The binder, a nanobody, covers a largely helical surface where leucine and isoleucine side chains lie beside a glutamine and a glutamate. That surface belongs to an archaeal protein containing an RNA polymerase sigma factor 70 region 4 type 2 domain. Every structure and outcome here is a computed prediction, with no laboratory measurement behind it.

Target sequence: MKNNKKKEEYISIPSHVLKDRTLSVLEALVEYLKEKQNLTYHEISILINRDERNIWTVYSRAKKKRENARKRNKK

Starting binder: QVQLVESGGGLVRTGGSLRLSCAASGSTGGRSLMKWYRQAPGLQREWIATIVSSDGSSYASSVEGRFTGSRENEETVYLYLNNLEPEDTAVYYCEVFLLDNLKSYWGQGTQVTVSS

Folding the sequences together gives this model.
Amino acid sequence: MKNNKKKEEYISIPSHVLKDRTLSVLEALVEYLKEKQNLTYHEISILINRDERNIWTVYSRAKKKRENARKRNKK
Amino acid sequence: QVQLVESGGGLVRTGGSLRLSCAASGSTGGRSLMKWYRQAPGLQREWIATIVSSDGSSYASSVEGRFTGSRENEETVYLYLNNLEPEDTAVYYCEVFLLDNLKSYWGQGTQVTVSS
Repeated sequence: MKNNKKKEEYISIPSHVLKDRTLSVLEALVEYLKEKQNLTYHEISILINRDERNIWTVYSRAKKKRENARKRNKK
Repeated sequence: QVQLVESGGGLVRTGGSLRLSCAASGSTGGRSLMKWYRQAPGLQREWIATIVSSDGSSYASSVEGRFTGSRENEETVYLYLNNLEPEDTAVYYCEVFLLDNLKSYWGQGTQVTVSS
């Protein structure tokens, strides 16, 4: 039996991550690539054709926004 | 529709060399990352290399110094396996991750068998 079960593997992005108004689209993309795809800053910089230091800054901003959002929901 | 074809596997003696290739069709025009993995019988699939368009390729510590990747063009990468050991015996897989749709595609794998 030719079991072509799923020769392709899809990596889904949870829709709420992209709809979360806490982050910009670029921040959400970089966060996803860094955390869910485990790419390095260098790999991300090559993939989306942006300077590696810019990628670091974007990710840092995303982390800070996530922290601030968590603090607002702390009670 | 992306299709990946790995090739170049085979039977080789300890200390030998092989060149694996991974060719993607239907994927051209977008940015991508191409990676190599392997899976020995009874073990989990192990990442071994990420091939980037230039000197930015990276390797797992288990193969660094012995395996070298190169990129011929946007659709084709190679993995040169040198100084092979029996523990390198595995099915070797190529993955392409496409930025355009944030999806990964996998080939069916190519068998590498290293004999004593």

Residues are numbered sequentially along each chain, without an antibody numbering scheme. All changes are to the binder.

## Candidate 1

The leucine 33 to phenylalanine variant is predicted to bind less tightly than the starting design. In CDR1, the binder's Leu33 rests against target Leu39, Glu43 and Leu47. The variant has no reliable pose, but a rigid ring may be too bulky here.

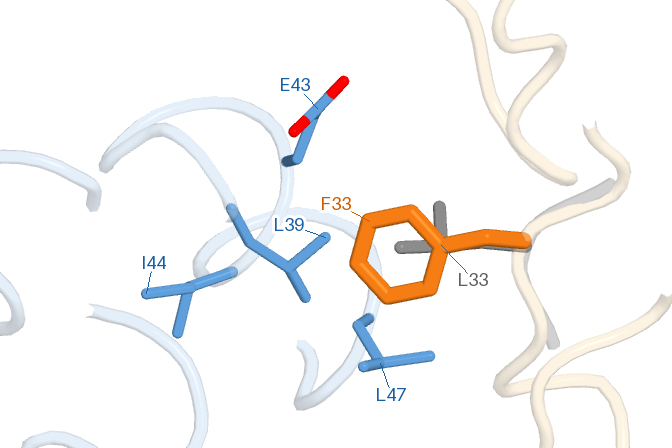
Leucine 33 to phenylalanine on the earlier pose, with the old side chain gray, the new one orange and target Leu39, Glu43 and Leu47 blue. In every panel, a dashed line is a polar contact in that particular model; some don't hold up in repeat predictions, and the text doesn't count them.

## Candidate 2

For serine 104 to glycine, the computed verdict is detrimental. This CDR3 serine has no lasting target contact, and the variant cannot be placed confidently. Contacts do not explain the loss, though glycine may loosen the loop.

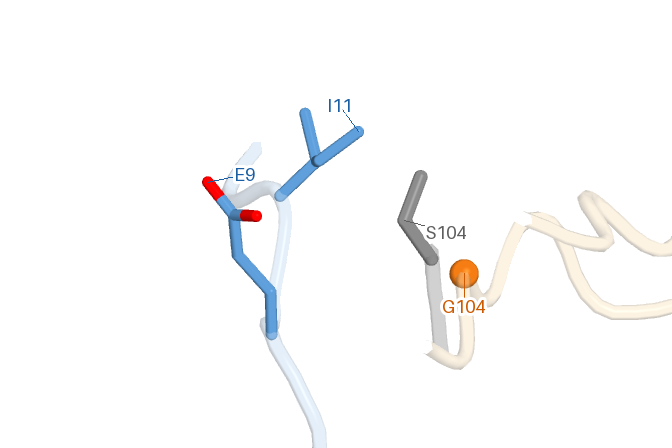
Serine 104 to glycine on the earlier pose, near target Glu9 and Ile11.

## Candidate 3

Introducing arginine 31 to lysine, serine 53 to asparagine, leucine 99 to phenylalanine and tyrosine 105 to isoleucine is expected to lower binding. The binder's Arg31 hydrogen-bonds to the backbone of target Ile46 and Leu47, and its Leu99 lies against target Leu47 and Ile48. The other two make no consistent contact. No dependable pose emerges, and blame cannot be assigned.

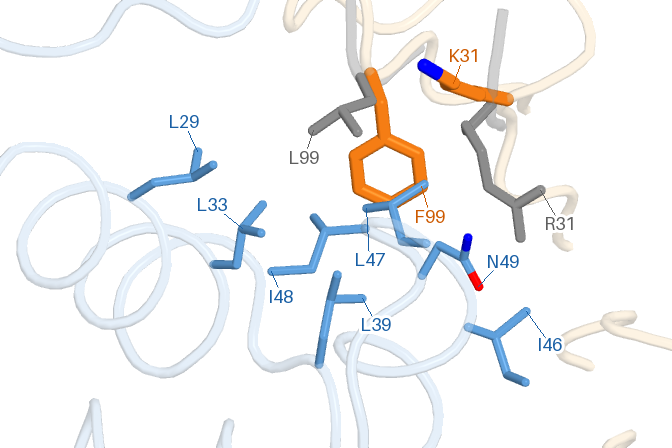
Leucine 99 to phenylalanine and arginine 31 to lysine on the earlier pose, with target Ile46, Leu47 and Ile48.

## Candidate 4

With arginine 31 to proline, valine 52 to alanine, phenylalanine 97 to tyrosine and leucine 102 to isoleucine, the prediction is unfavorable. Beforehand, binder Val52 meets target Ile46, binder Phe97 meets target Leu33, Gln37 and Leu47, and binder Leu102 grazes target Ile11. Proline cannot supply arginine's hydrogen bonds and alanine offers less packing, but the pose is uncertain and no cause is isolated.

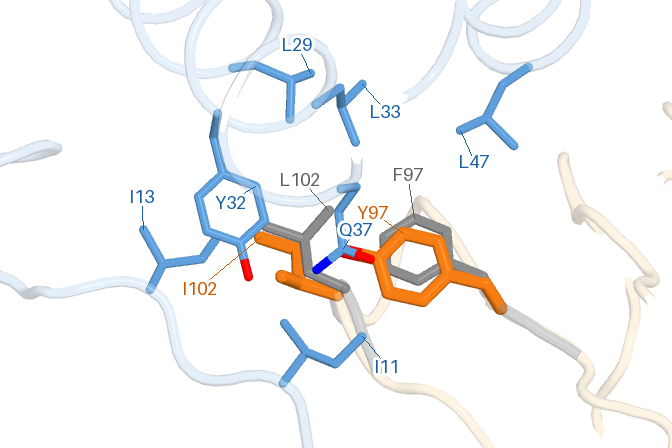
Leucine 102 to isoleucine and phenylalanine 97 to tyrosine on the earlier pose, with target Ile11, Leu33, Gln37 and Leu47.

## Candidate 5

The phenylalanine 97 to tryptophan variant is modelled as a weaker binder than the running best, with no trustworthy pose. The larger ring may not fit where phenylalanine meets target Leu33, Gln37 and Leu47.

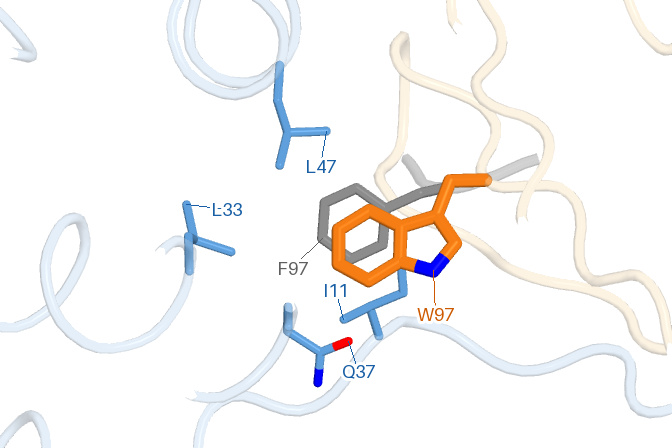
Phenylalanine 97 to tryptophan, with target Leu33, Gln37 and Leu47.

## Candidate 6

Leucine 33 to proline is predicted to be detrimental, and its placement is unresolved. Beyond altering the packing against target Leu39, Glu43 and Leu47, proline restricts the backbone and removes its amide hydrogen, which could distort CDR1.

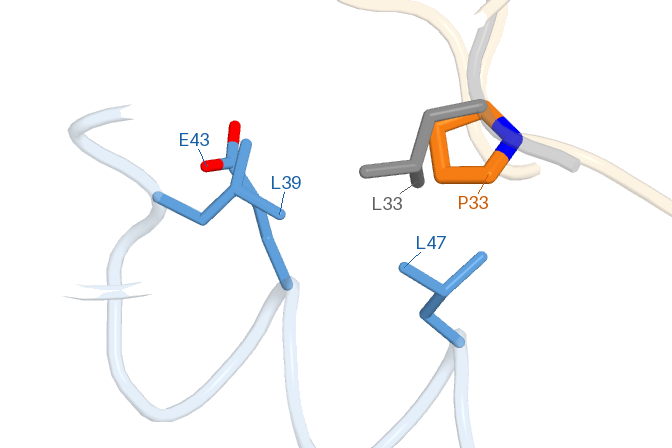
Leucine 33 to proline on the earlier pose, with target Leu39, Glu43 and Leu47.

## Candidate 7

Introducing arginine 31 to glutamate is expected to leave binding about the same. The pose is different, however: glutamate lies against target Trp56, whereas arginine bonded to the backbone of target Ile46 and Leu47. The tie therefore says little about tolerance for charge reversal at the original site. The running best keeps arginine.

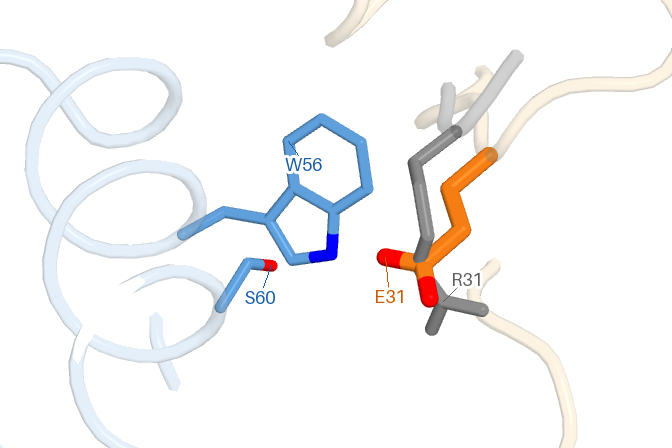
Arginine 31 to glutamate, with the old binder laid onto the new pose near target Trp56 and Ser60.

## Candidate 8

For phenylalanine 97 to leucine, the predicted binding verdict is unfavorable, without a settled pose. Leucine stays hydrophobic but may cover less of target Leu33, Gln37 and Leu47. In this background, both a larger and a smaller side chain fare worse than phenylalanine.

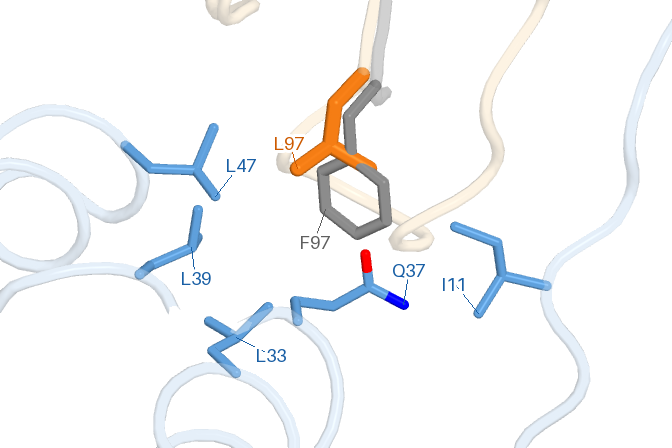
Phenylalanine 97 to leucine on the earlier pose, with target Leu33, Gln37 and Leu47.

## Candidate 9

The serine 53 to asparagine variant is predicted to bind less tightly. This CDR2 serine has no regular target contact and the variant has no reliable pose, so the reason is unclear. The change could have contributed to candidate 3's result.

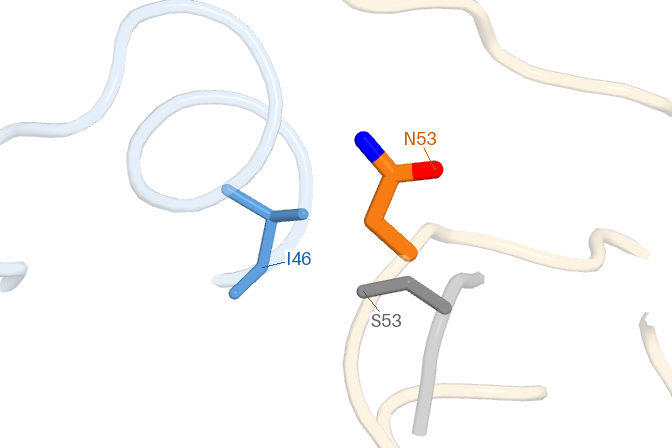
Serine 53 to asparagine on the earlier pose, near target Ile46.

## Candidate 10

Glycine 56 to alanine is computed to be beneficial and becomes the running best. In CDR2, glycine only brushes target His42, whereas alanine sits against target Glu43 and Ile46. The added methyl plausibly fills a small gap and steadies the loop.

The pose also shifts. Binder Lys35 gains hydrogen bonds to the backbone and side chain of target Gln37, binder Val52 reaches target Glu43, and binder Phe97 leaves target Leu47.

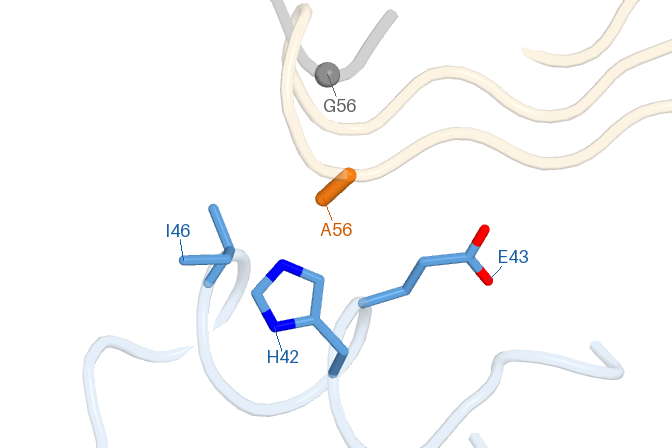
Glycine 56 to alanine, with target His42, Glu43 and Ile46.

## Candidate 11

Introducing serine 32 to leucine, phenylalanine 97 to glutamine, leucine 99 to tryptophan and leucine 102 to phenylalanine is expected to lower binding sharply. In the running best, binder Ser32 skims target Leu47. In CDR3, Phe97 lies against target Tyr32, Leu33 and Gln37, Leu99 against target Leu47 and Ile48, and Leu102 against target Pro14. Three enlarged side chains and a polar replacement for the ring could spoil this fit, but no credible pose shows which matters.

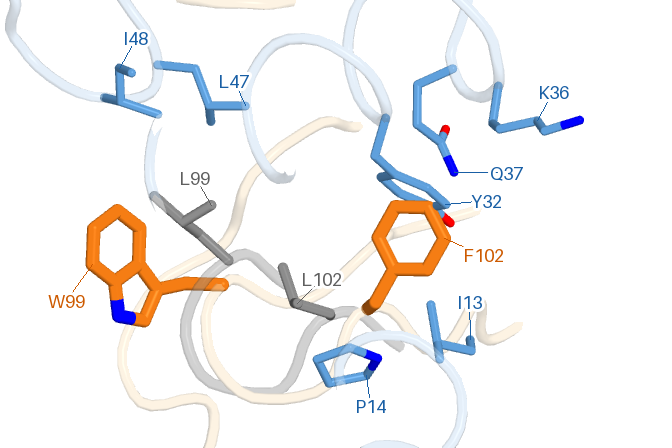
Leucine 99 to tryptophan and leucine 102 to phenylalanine on the earlier pose, with target Pro14, Leu47 and Ile48.

## Candidate 12

For aspartate 100 to alanine, the predicted verdict is neutral. The CDR3 aspartate has no persistent contact and alanine only grazes target Ser12, suggesting that the charge contributes little. The change is not kept.

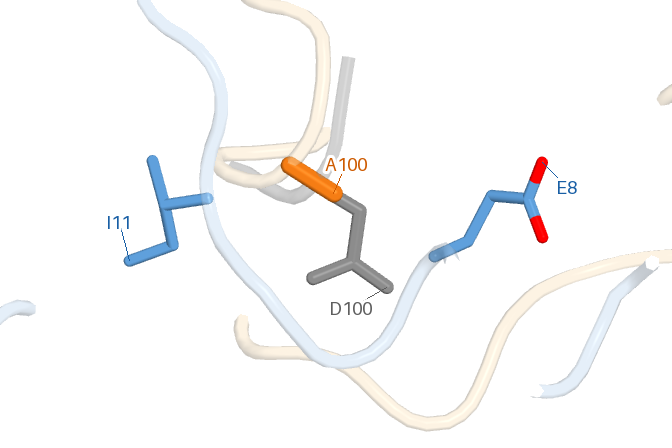
Aspartate 100 to alanine, with the old binder laid onto the new pose near target Glu8 and Ile11.

## Candidate 13

The variant combining methionine 34 to phenylalanine, serine 57 to threonine, phenylalanine 97 to leucine and serine 104 to asparagine is predicted to bind more tightly. All four carry forward.

Binder position 34 stays out of steady contact, 57 still brushes target Glu43, and 104 loses its light touch on target Gln37. Leu97 retains target Gln37 but gives up target Tyr32 and Leu33. Binder Arg31 also loses its bond to target Ile46, and binder Leu99 leaves target Ile48. These contacts do not explain the gain, and no single change can take credit. Leucine 97 fared worse alone in candidate 8, so its effect may depend on context.

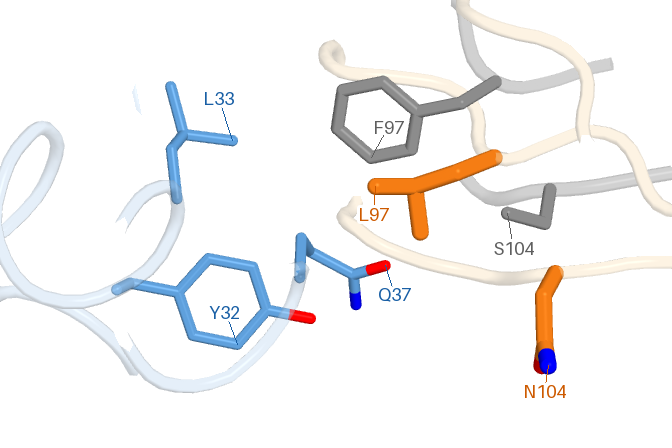
Phenylalanine 97 to leucine and serine 104 to asparagine, with target Tyr32, Leu33 and Gln37.

## Candidate 14

Serine 54 to aspartate is computed to be inconsequential and is left behind. Neither side chain holds a target contact from this CDR2 position, although the pose shifts and binder Leu102 comes away from target Pro14.

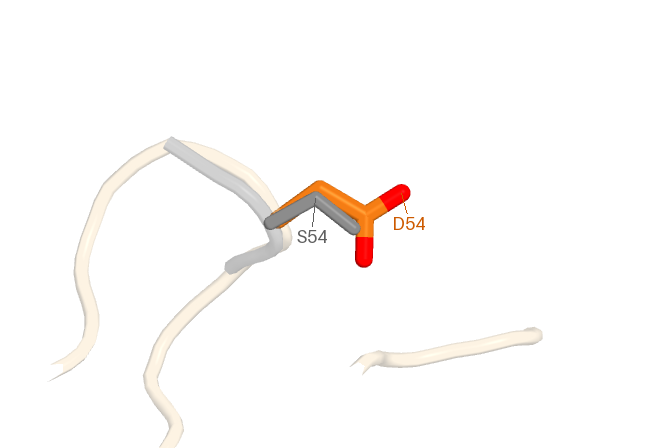
Serine 54 to aspartate, with no target residue close enough to draw.

## Candidate 15

Introducing aspartate 100 to alanine, now in the newer running best, is expected to leave binding intact. Aspartate lightly touches target Ser12 and Pro14, and alanine only Ser12. The carboxylate again appears dispensable, though the running best retains it.

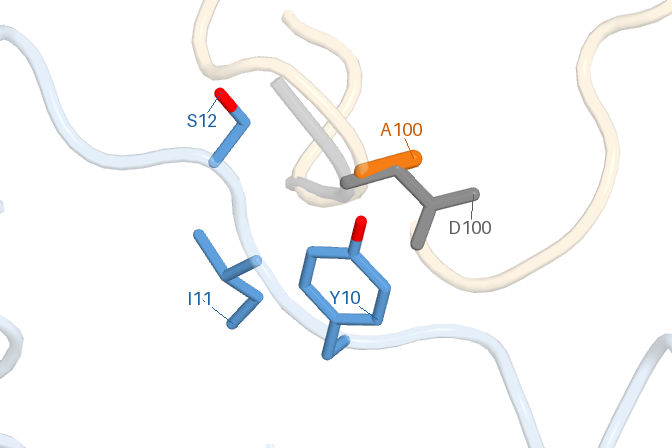
Aspartate 100 to alanine, with the old binder laid onto the new pose near target Tyr10, Ile11 and Ser12.

## Candidate 16

For leucine 33 to alanine, the predicted verdict is favorable, and the change is kept. Leucine presses against target Leu39 and Leu47, while alanine just reaches them. Elsewhere, binder Arg31 regains its bond to the backbone of target Ile46, binder Leu99 recovers target Ile48, and binder Leu102 gains target Ile13. Binder Lys35 loses its bond to the side chain of target Gln37.

A smaller residue may let the surrounding loops settle closer. That fits the earlier loss with phenylalanine, while proline probably imposes a separate backbone cost.

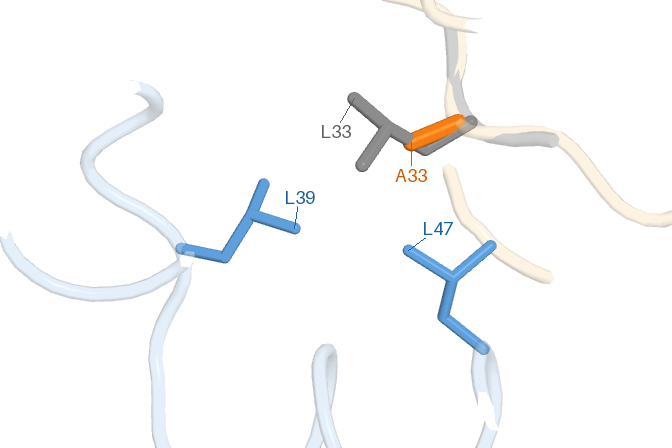
Leucine 33 to alanine, with target Leu39 and Leu47.

## The resulting design

Candidate 16 is the overall best, combining the changes from candidates 10, 13 and 16. It is predicted to bind far better than the starting design, with moderate confidence in the interface.

Final binder: QVQLVESGGGLVRTGGSLRLSCAASGSTGGRSAFKWYRQAPGLQREWIATIVSSDATSYASSVEGRFTGSRENEETVYLYLNNLEPEDTAVYYCEVLLLDNLKNYWGQGTQVTVSS

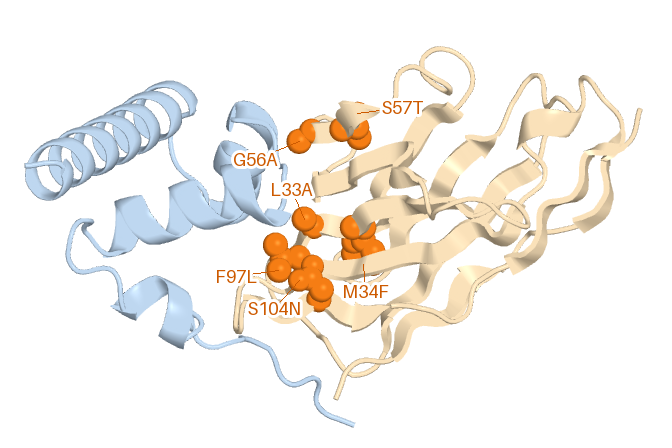
The final complex, with the target pale blue, the binder pale orange and side chains that differ from the start as orange spheres.

The predictions favor hydrophobic cover from CDR3: Leu99 on target Ile11, Leu47 and Ile48, and Leu102 on target Ile13, Pro14, Leu29 and Tyr32. In CDR2, they favor compact side chains against target Glu43 and Ile46, supplied by Ala56 and Val52, with Thr50 also meeting Glu43. Alanine at binder positions 56 and 33 has the clearest support, since each improves the prediction as a single change.

Polar groups complete the modelled interface. Binder Arg31 and Lys35 bond to the backbone of target Ile46 and Gln37, respectively. Binder Asn104 now bonds to target Gln37, beside the packing from binder Leu97, and binder Ser58 bonds to target Glu43. Binder Asp55 and Asp100 use their backbones to bond to target His42 and Ser12.

In the backgrounds tried, the predictions disfavor phenylalanine or proline at binder position 33, asparagine at 53, tryptophan at 97 and glycine at 104. Aromatic replacements at 99 and 102 deserve caution, though they appear only in combinations.